Side-chain swaps in a nanobody against a Nocardia DUF4254 domain-containing protein

Target, the DUF4254 domain-containing protein: MEQCVSHYPATRSGSLPDCYAVLAAFRADDSDRQVVHYVLRCARVLARLHRIRLVRAESDRVDERRTELVDAVDHWIRTHVPAPPRACAPDIRPGVAVDQLAAAYVHAESVLNAEHTRDELHHAWSRVGYLAAQWSDLVTAVVQGQPAPPRTV

Starting nanobody (both chains are numbered sequentially): QVQLQQSGGGLVQAGGSLRLSCAASGRTPNYDLLGWFRQAPGKEREFVGGIDWISGSTTYADSVRGRFTISRDDAKATVYLQMNSLKPEDTAVYYCATGDLSLLLDDISDYDIWGQGTQVTVSS

Modelled complex:
């Protein structure tokens, strides 16, 4: 029996990190220099920017920097991840996907640290789970493309 | 370990131009930002401009916007600061620095490897 084994090479050049590596990057601090994949480094900074937004209601510089990092993720992927044989455009830009996941993670983190109902906590972490699955699907689409269509003749 | 070697300073008349160089040795993928800072006598070190190596995004302090330009030569692992229309107030020791991706390019605390500094003097 052959098992479906997930390989998430978070540090290999020309590949994308899995959702577990991205979530771990949101927890990394500035002294964690062993995070080498460019997307994971951007994810770390995006999470820190979202934490600042929780404290500062208005920060145009923070939002401008988030936009720069979103664009940097998209640029890196276009230039370093080879297009698959049957490429398909994902519904969401990769940089936007990482940014949305970072926002959801930071929100869920803040809910844990404050007084909230069970429903609020469940909703916050369910959204993290949904967006993490979205990232996994996006990685599959970007790296592997669409499977060959079944034959119909 | 990354080391930064600076060159290109000197004495120039107001309105003139200089180009500073910052060569990186011992490259590492973890150092994606290069920033230029300057310190005039009796003043705090201030941000001049910075570049993200990967995206090519640049940011400049308002005091130098339109006069200074950052460029790079990837083959030489070198970043340049082209300084045009120099004014006596640009007189300072100029430093290049590198760090991991910072929250904001102009945050000096996010830069942890520094060049040795080079003097720029602008006479009137």
């Amino acid at each position: 029996m052959e098992q479906c084994v997930s390989h998430y090479p978070a540090t290999r050049s020309g590949s994308l990190p899995d959702c577990y590596a991205v979530l771990a990057a949101f927890r990394a601090d500035d002294s964690d220099r062993q995070v080498v994949h460019y997307v994971l480094r951007c994810a770390r900074v995006l999470a820190r920017l979202h934490r600042i937004r929780l404290v500062r209601a208005e920060s145009d510089r923070v939002d401008e920097r988030r936009t720069e990092l979103v664009d940097a993720v998209d640029h890196w992927i276009r230039t370093h991840v080879p297009a698959p044989p049957r490429a398909c455009a994902p519904d969401i830009r990769p940089g936007v996907a990482v940014d949305q996941l970072a926002a959801a993670y930071v929100h869920a983190e803040s809910v844990l640290n404050a007084e909230h109902t069970r429903d609020e906590l469940h909703h916050a972490w369910s959204r993290v789970g949904y967006l993490a699955a979205q990232w996994s699907d996006l990685v599959t689409a970007v790296v592997q493309g669409q499977p060959a269509p079944p034959r119909t003749v | 370990q990354v080391q930064l070697q600076q060159s290109g300073g000197g004495l120039v008349q107001a309105g003139g131009s200089l180009r500073l160089s910052c060569a990186a040795s011992g490259r590492t993928p973890n150092y994606d930002l290069l920033g230029w800072f300057r310190q005039a006598p009796g003043k705090e070190r201030e941000f001049v401009g910075g570049i993200d190596w990967i995206s090519g995004s640049t940011t400049y302090a308002d005091s130098v916007r339109g006069r200074f330009t950052i460029s790079r030569d990837d083959a030489k692992a070198t970043v340049y600061l082209q300084m045009n229309s120099l004014k006596p107030e640009d007189t300072a020791v100029y430093y290049c620095a590198t760090g991991d991706l910072s929250l904001l390019l102009d945050d000096i605390s996010d830069y942890d490897i520094w060049g040795q500094g080079t003097q720029v003097t602008v006479s009137s």

Every structure and binding outcome here is predicted by computation rather than measured.

1. Q: The binder's L101, in CDR3, rests against target Y38, R41, C42 and V45. What is the predicted binding consequence of L101I? A: Decline. No reliable pose emerges, though isoleucine's earlier branch point may suit this patch less well. The starting design remains the baseline.

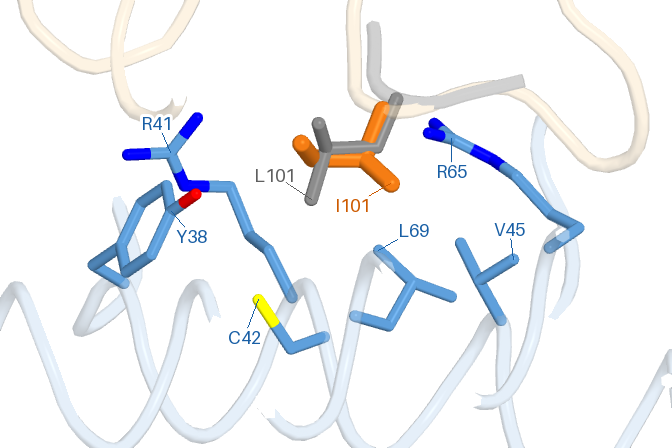
L101I, with the old side chain gray, the new one orange, and target Y38, R41, C42 and V45 blue. Dashes in these pictures mark polar contacts in a single prediction; only those that persist from model to model count as bonds in the text.

2. Q: Beside L101, binder S102 and L103 make backbone hydrogen bonds with target R65. L103 also touches target R48, L49 and I52, and D106 pairs with target R61. Is L101D+S102V+L103V+D106E expected to bind better or worse than the baseline? A: Better, and it becomes the baseline. D101 forms salt bridges with target R44 and R48, and V103 meets target V45, R48 and L49. The bonds to R65 and R61 persist, while binder D100 and D112 each lose a salt bridge. An acid among arginines plausibly helps, but no swap is isolated.

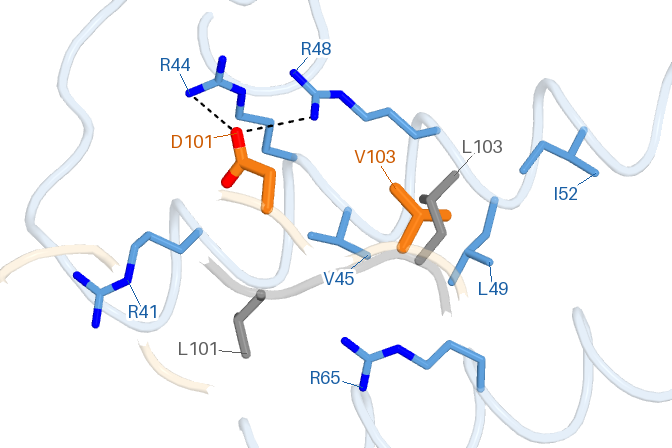
L103V and L101D with target R44, V45, R48 and L49.

3. Q: In this baseline, CDR2's T59 hydrogen-bonds to target E68. Would T59D be a stronger or a weaker candidate? A: Much weaker, the prediction suggests, with no dependable pose. Replacing a hydroxyl with a negative charge probably repels E68.

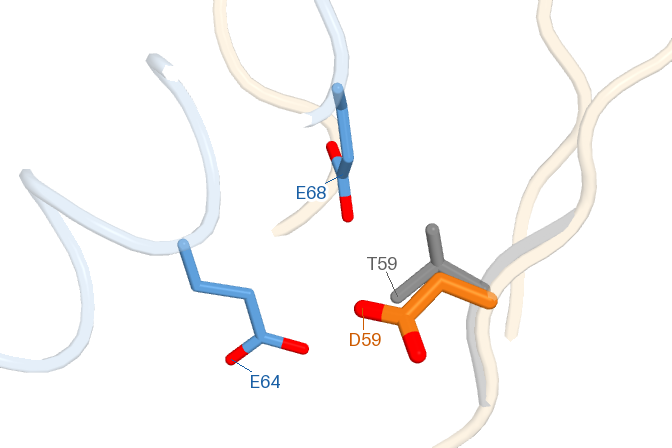
T59D laid onto the earlier pose, with target E64 and E68.

4. Q: Binder D101 pairs with target R44 and R48. What verdict describes the modelled effect of D101R on binding? A: Decline. R101 finds no lasting partner, and the binder shifts. The arginines that attract aspartate likely repel its replacement.

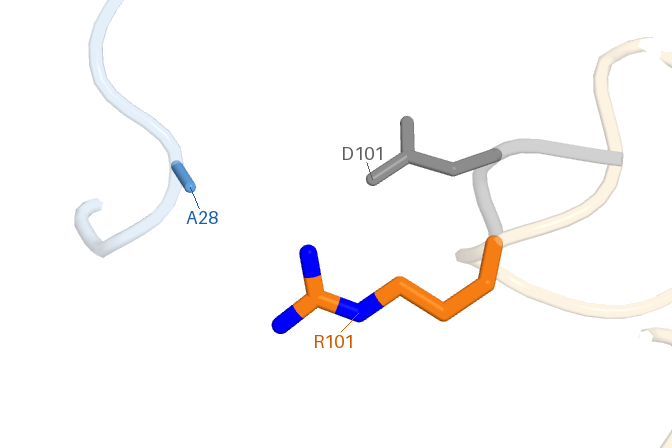
D101R with target A28, the old binder laid onto the new pose.

5. Q: CDR1's D32 touches target Y38 and pairs with target R41. Does D32E bind better or worse? A: Worse; predicted binding drops. E32 keeps the salt bridge, but the pose moves, breaking hydrogen bonds from binder P29 to R41 and binder D52 to Y38. Length seems to matter even when charge is preserved.

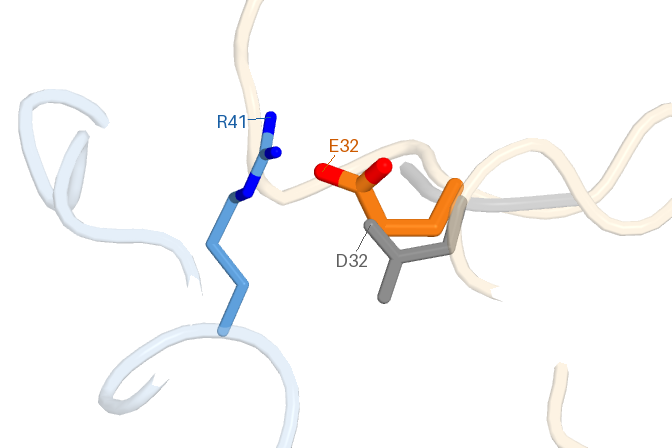
D32E with target R41, the old binder laid onto the new pose.

6. Q: In CDR2, I54 leans on target Y38 and T59 bonds to target E68. Would I54K+T59V be stronger or weaker? A: Far weaker, as modelled, and its placement is uncertain. Valine cannot keep the side-chain hydrogen bond, and lysine brings charge to a nonpolar contact. Either could be responsible.

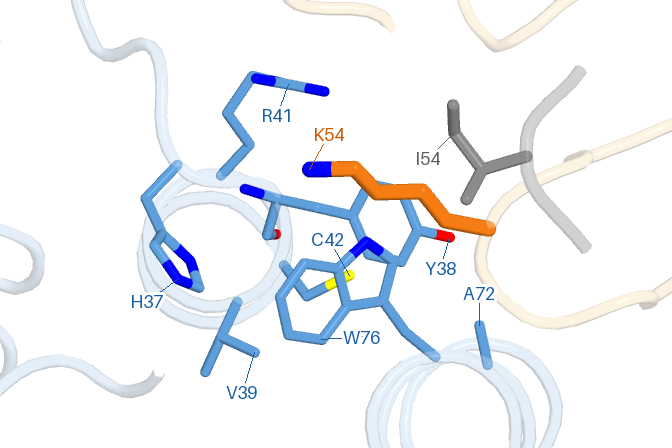
I54K laid onto the earlier pose, with target Y38, R41 and W76.

7. Q: CDR1's N30 lies against target R41, and CDR3's E106 pairs with target R61. Briefly, what does N30L+E106L do to predicted binding? A: A large decline. No trustworthy pose results. Both swaps take a polar partner from an arginine, which may explain the loss.

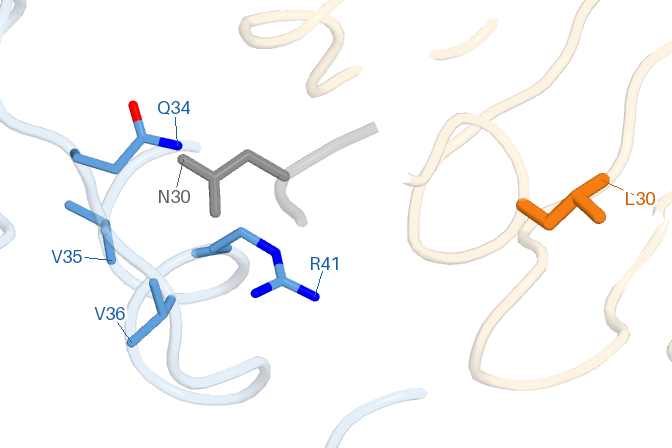
N30L laid onto the earlier pose, with target Q34, V35 and R41.

8. Q: CDR1's L33 grazes target R65. In CDR3, D101 pairs with target R44 and R48, L104 touches target V62, and L105 lies along R65. Does L33P+D101E+L104P+L105V bind better or worse? A: Much worse; expected binding falls sharply. The pose is unresolved. The prolines may distort the loops, though the blame cannot be divided.

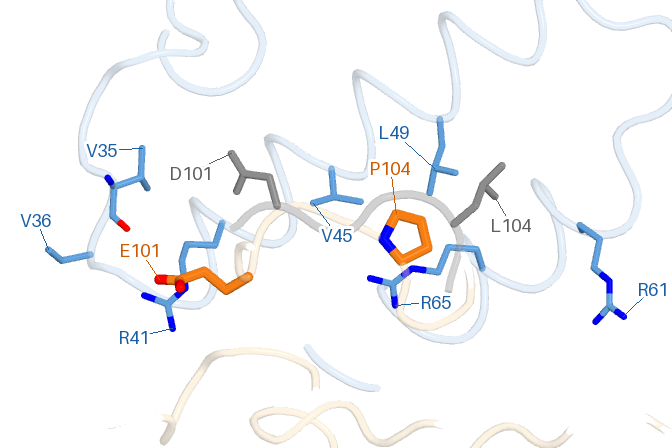
D101E and L104P laid onto the earlier pose, with target R41, V45, R61 and R65.

9. Q: Binder I54 touches target Y38, D101 pairs with target R44 and R48, V103 nestles against target V45, R48 and L49, and L105 meets target R65. Would I54H+D101F+V103E+L105G be stronger or weaker? A: Far weaker in the prediction, without a convincing pose. Removing the acid at 101 while placing one against nonpolar V45 and L49 plausibly mismatches both spots.

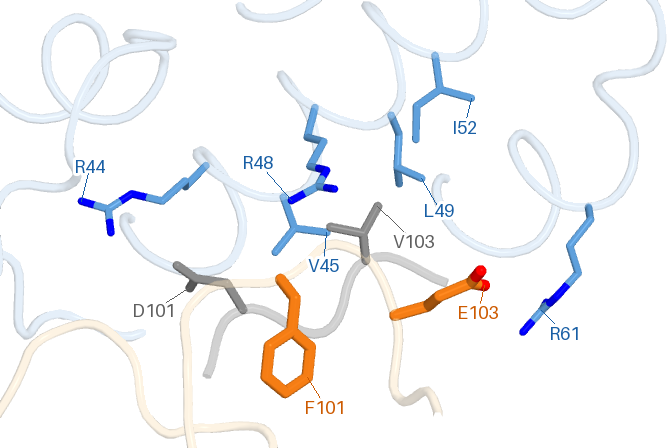
V103E and D101F with target R44, V45, R48 and L49.

10. Q: Binder N30 rests on target R41. In brief, what is the computed binding consequence of N30F alone? A: A steep decline. The binder cannot be placed reliably. Together with the variant containing N30L, this suggests that the position tolerates nonpolar bulk poorly.

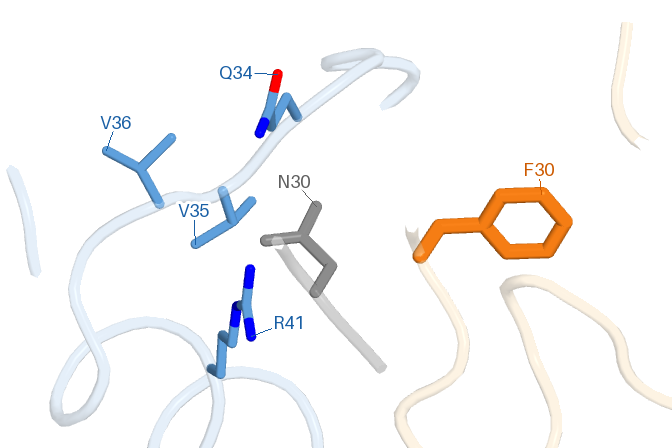
N30F with target Q34, V35, V36 and R41.

11. Q: CDR2's D52 and I54 contact target Y38, while CDR3's D101 and V103 cover target R44, V45, R48 and L49. Does D52M+I54V+D101E+V103F bind better or worse? A: Worse; modelled binding drops. M52 meets target A72, V54 adds target H75 and W76, and E101 keeps the salt bridges. However, F103 misses L49, and binder P29 and D32 lose their bonds to target R41. These losses may outweigh the gains.

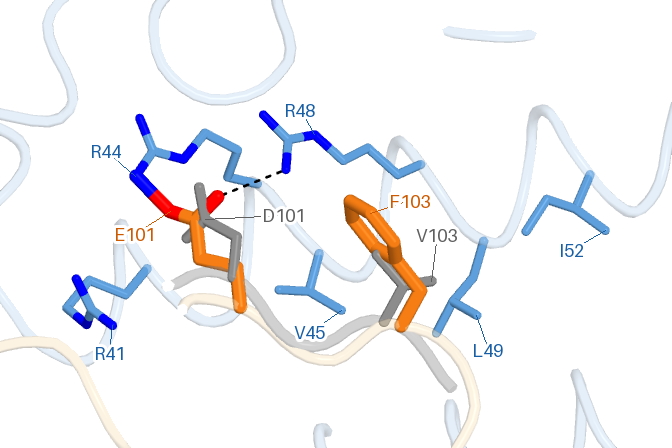
V103F and D101E with target R44, V45, R48 and L49.

12. Q: CDR2's S55 touches target H75, and D101 pairs with target R44 and R48. Would S55T+D101I be a stronger or a weaker candidate? A: Much weaker, by prediction, with no clear pose. Isoleucine's inability to form salt bridges is a likely cause, although S55T may contribute.

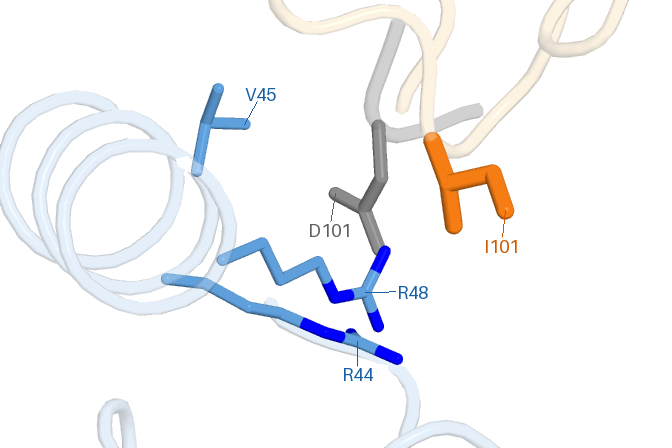
D101I laid onto the earlier pose, with target R44, V45 and R48.

13. Q: CDR3's L104 touches target V62. Briefly, what does L104F do to predicted binding? A: A large improvement, and this becomes the baseline. F104 reaches target L49, R61, V62 and R65, its ring probably filling the space between nonpolar groups and arginine stems. The pose shifts, bringing CDR2's W53 onto target Y38. Binder D52 trades its bond to Y38 for a salt bridge with target R65, close to the like-charged target E68.

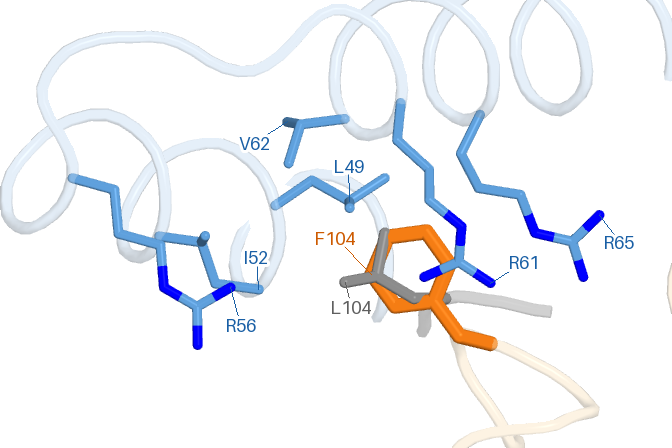
L104F with target L49, R61, V62 and R65.

14. Q: CDR1's Y31 has no persistent contact with the target. Does Y31F bind better or worse? A: Much worse; computed binding drops steeply. F31 also lacks a steady partner, but the binder moves and its W53 leaves target Y38, R41 and C42. Direct contacts at 31 do not explain this; perhaps the hydroxyl supports the loop arrangement.

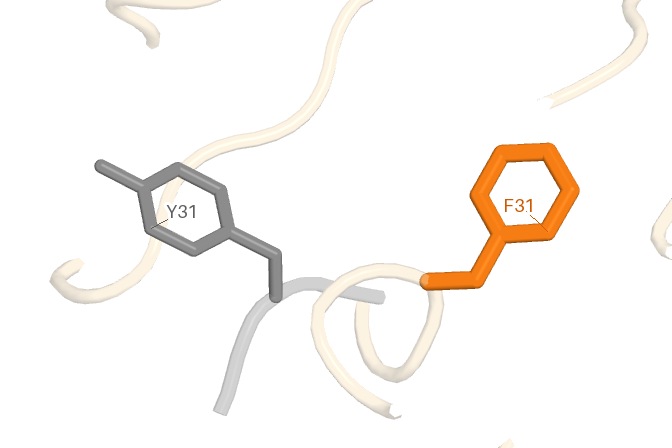
Y31F, the old binder laid onto the new pose, with no target residue near enough to draw.

15. Q: Binder N30 now touches target V35, D32 pairs with target R41, and D52 pairs with target R65, which binder V102 brushes. Would N30F+D32G+D52N+V102S be stronger or weaker? A: Far weaker, as predicted, with no settled pose. N30F is already unfavorable alone in an earlier baseline, and removing two paired acids probably adds to the cost.

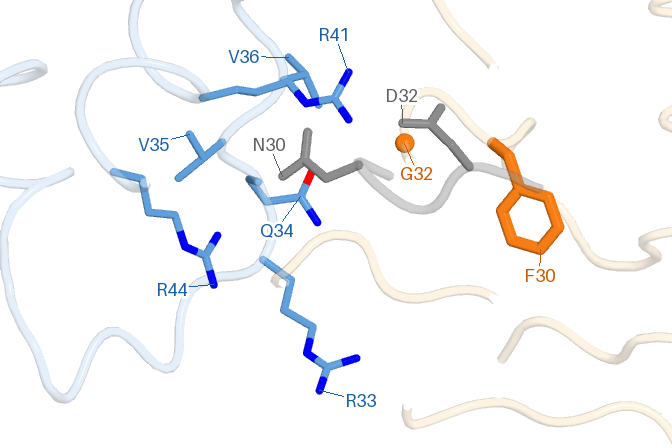
N30F and D32G laid onto the earlier pose, with target V35, R41 and R44.

16. Q: In CDR3, E106 pairs with target R61, while D110 has no regular target partner. What is the predicted binding consequence of E106D+D110E? A: Improvement. Both swaps join the baseline. D106, the original residue, keeps the salt bridge, and E110 gains no steady contact, so the contacts leave the gain unexplained.

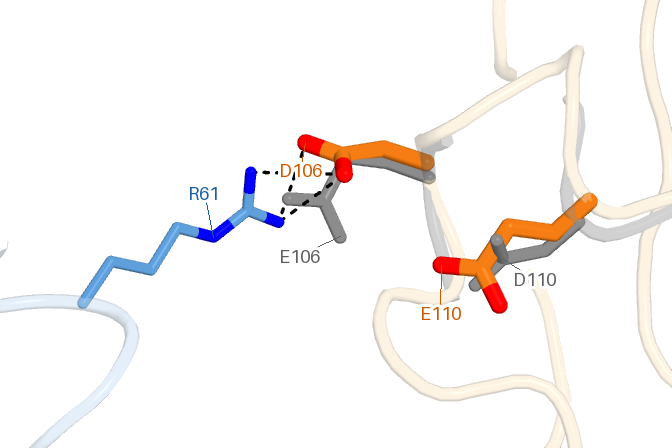
E106D and D110E with target R61.

17. Q: CDR1's P29 lies on target R33, Q34 and V35. Binder D32 pairs with target R41, D52 with target R65, and D101 now with target R41 and R44. Does P29Y+D32S+D52E+D101I bind better or worse? A: Much worse in the model. Y29 only skims R41, S32 hydrogen-bonds to it, and E52 bonds to target Y38. In the shifted pose, I101 occupies target Y38, R41, C42 and V45, a patch where binder W53 loses its hold. Lost salt bridges and aromatic packing probably both count.

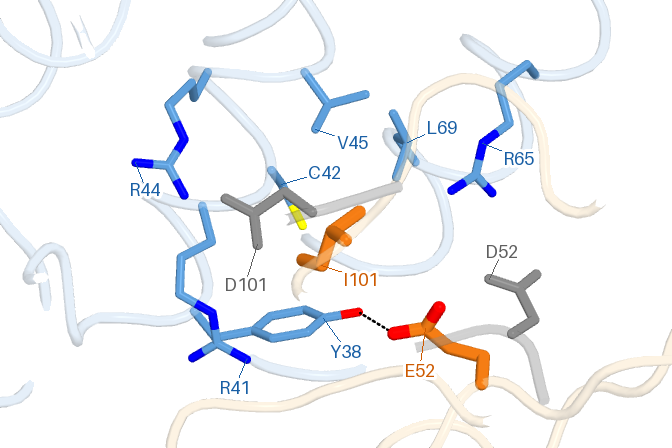
D101I and D52E with target Y38, R41, C42, V45 and R65.

18. Q: Binder N30 has a backbone hydrogen bond with target R41, Y31 has no stable target contact, D52 pairs with target R65, and V102 grazes R65. Would N30T+Y31W+D52Q+V102G be stronger or weaker? A: Much weaker, the prediction suggests. T30 disengages, W31 hardly reaches R41, and Q52 and the G102 backbone hydrogen-bond to R65. The pose shifts and binder W53 again leaves target Y38, R41 and C42, a plausible cause that cannot be traced to one swap.

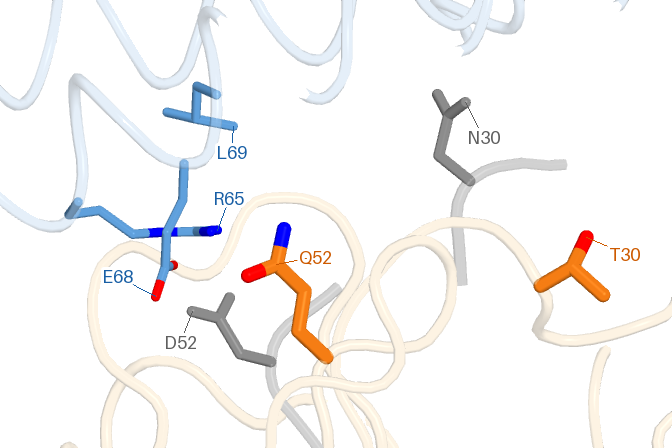
N30T and D52Q with target R65, E68 and L69, the old binder laid onto the new pose.

The best design is variant 16, which carries L101D+S102V+L103V+L104F+D110E relative to the start. It is predicted to bind far better than the starting nanobody, with a confidently modelled interface.

Final sequence: QVQLQQSGGGLVQAGGSLRLSCAASGRTPNYDLLGWFRQAPGKEREFVGGIDWISGSTTYADSVRGRFTISRDDAKATVYLQMNSLKPEDTAVYYCATGDDVVFLDDISEYDIWGQGTQVTVSS

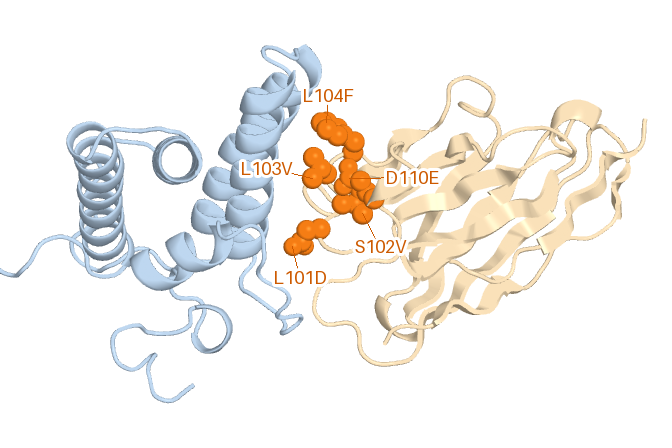
The final complex, with the target pale blue, the binder pale orange and side chains that differ from the start as orange spheres.

The predictions favor a binder that meets this target's arginine-rich helices with short acids: D32 for target R41, D100 for target R44, D101 for both, D52 for target R65 and D106 for target R61. Between those charges they favor nonpolar packing, with W53 on target Y38, R41, C42 and V45, I54 on target R65 and L69, and a compact V103 on target V45 and L49. The clearest single gain is an aromatic ring at binder position 104, against target L49, R61, V62 and R65. In CDR1, they favor keeping P29, N30 and Y31, although Y31 makes no steady target contact.

Single swaps argue against a positive charge at binder position 101, an acid at 59, a longer acid at 32, and phenylalanine at 30 or 31. Combined swaps argue, less directly, against new loop prolines, a nonpolar replacement for D101, and changes that pull W53 off its patch.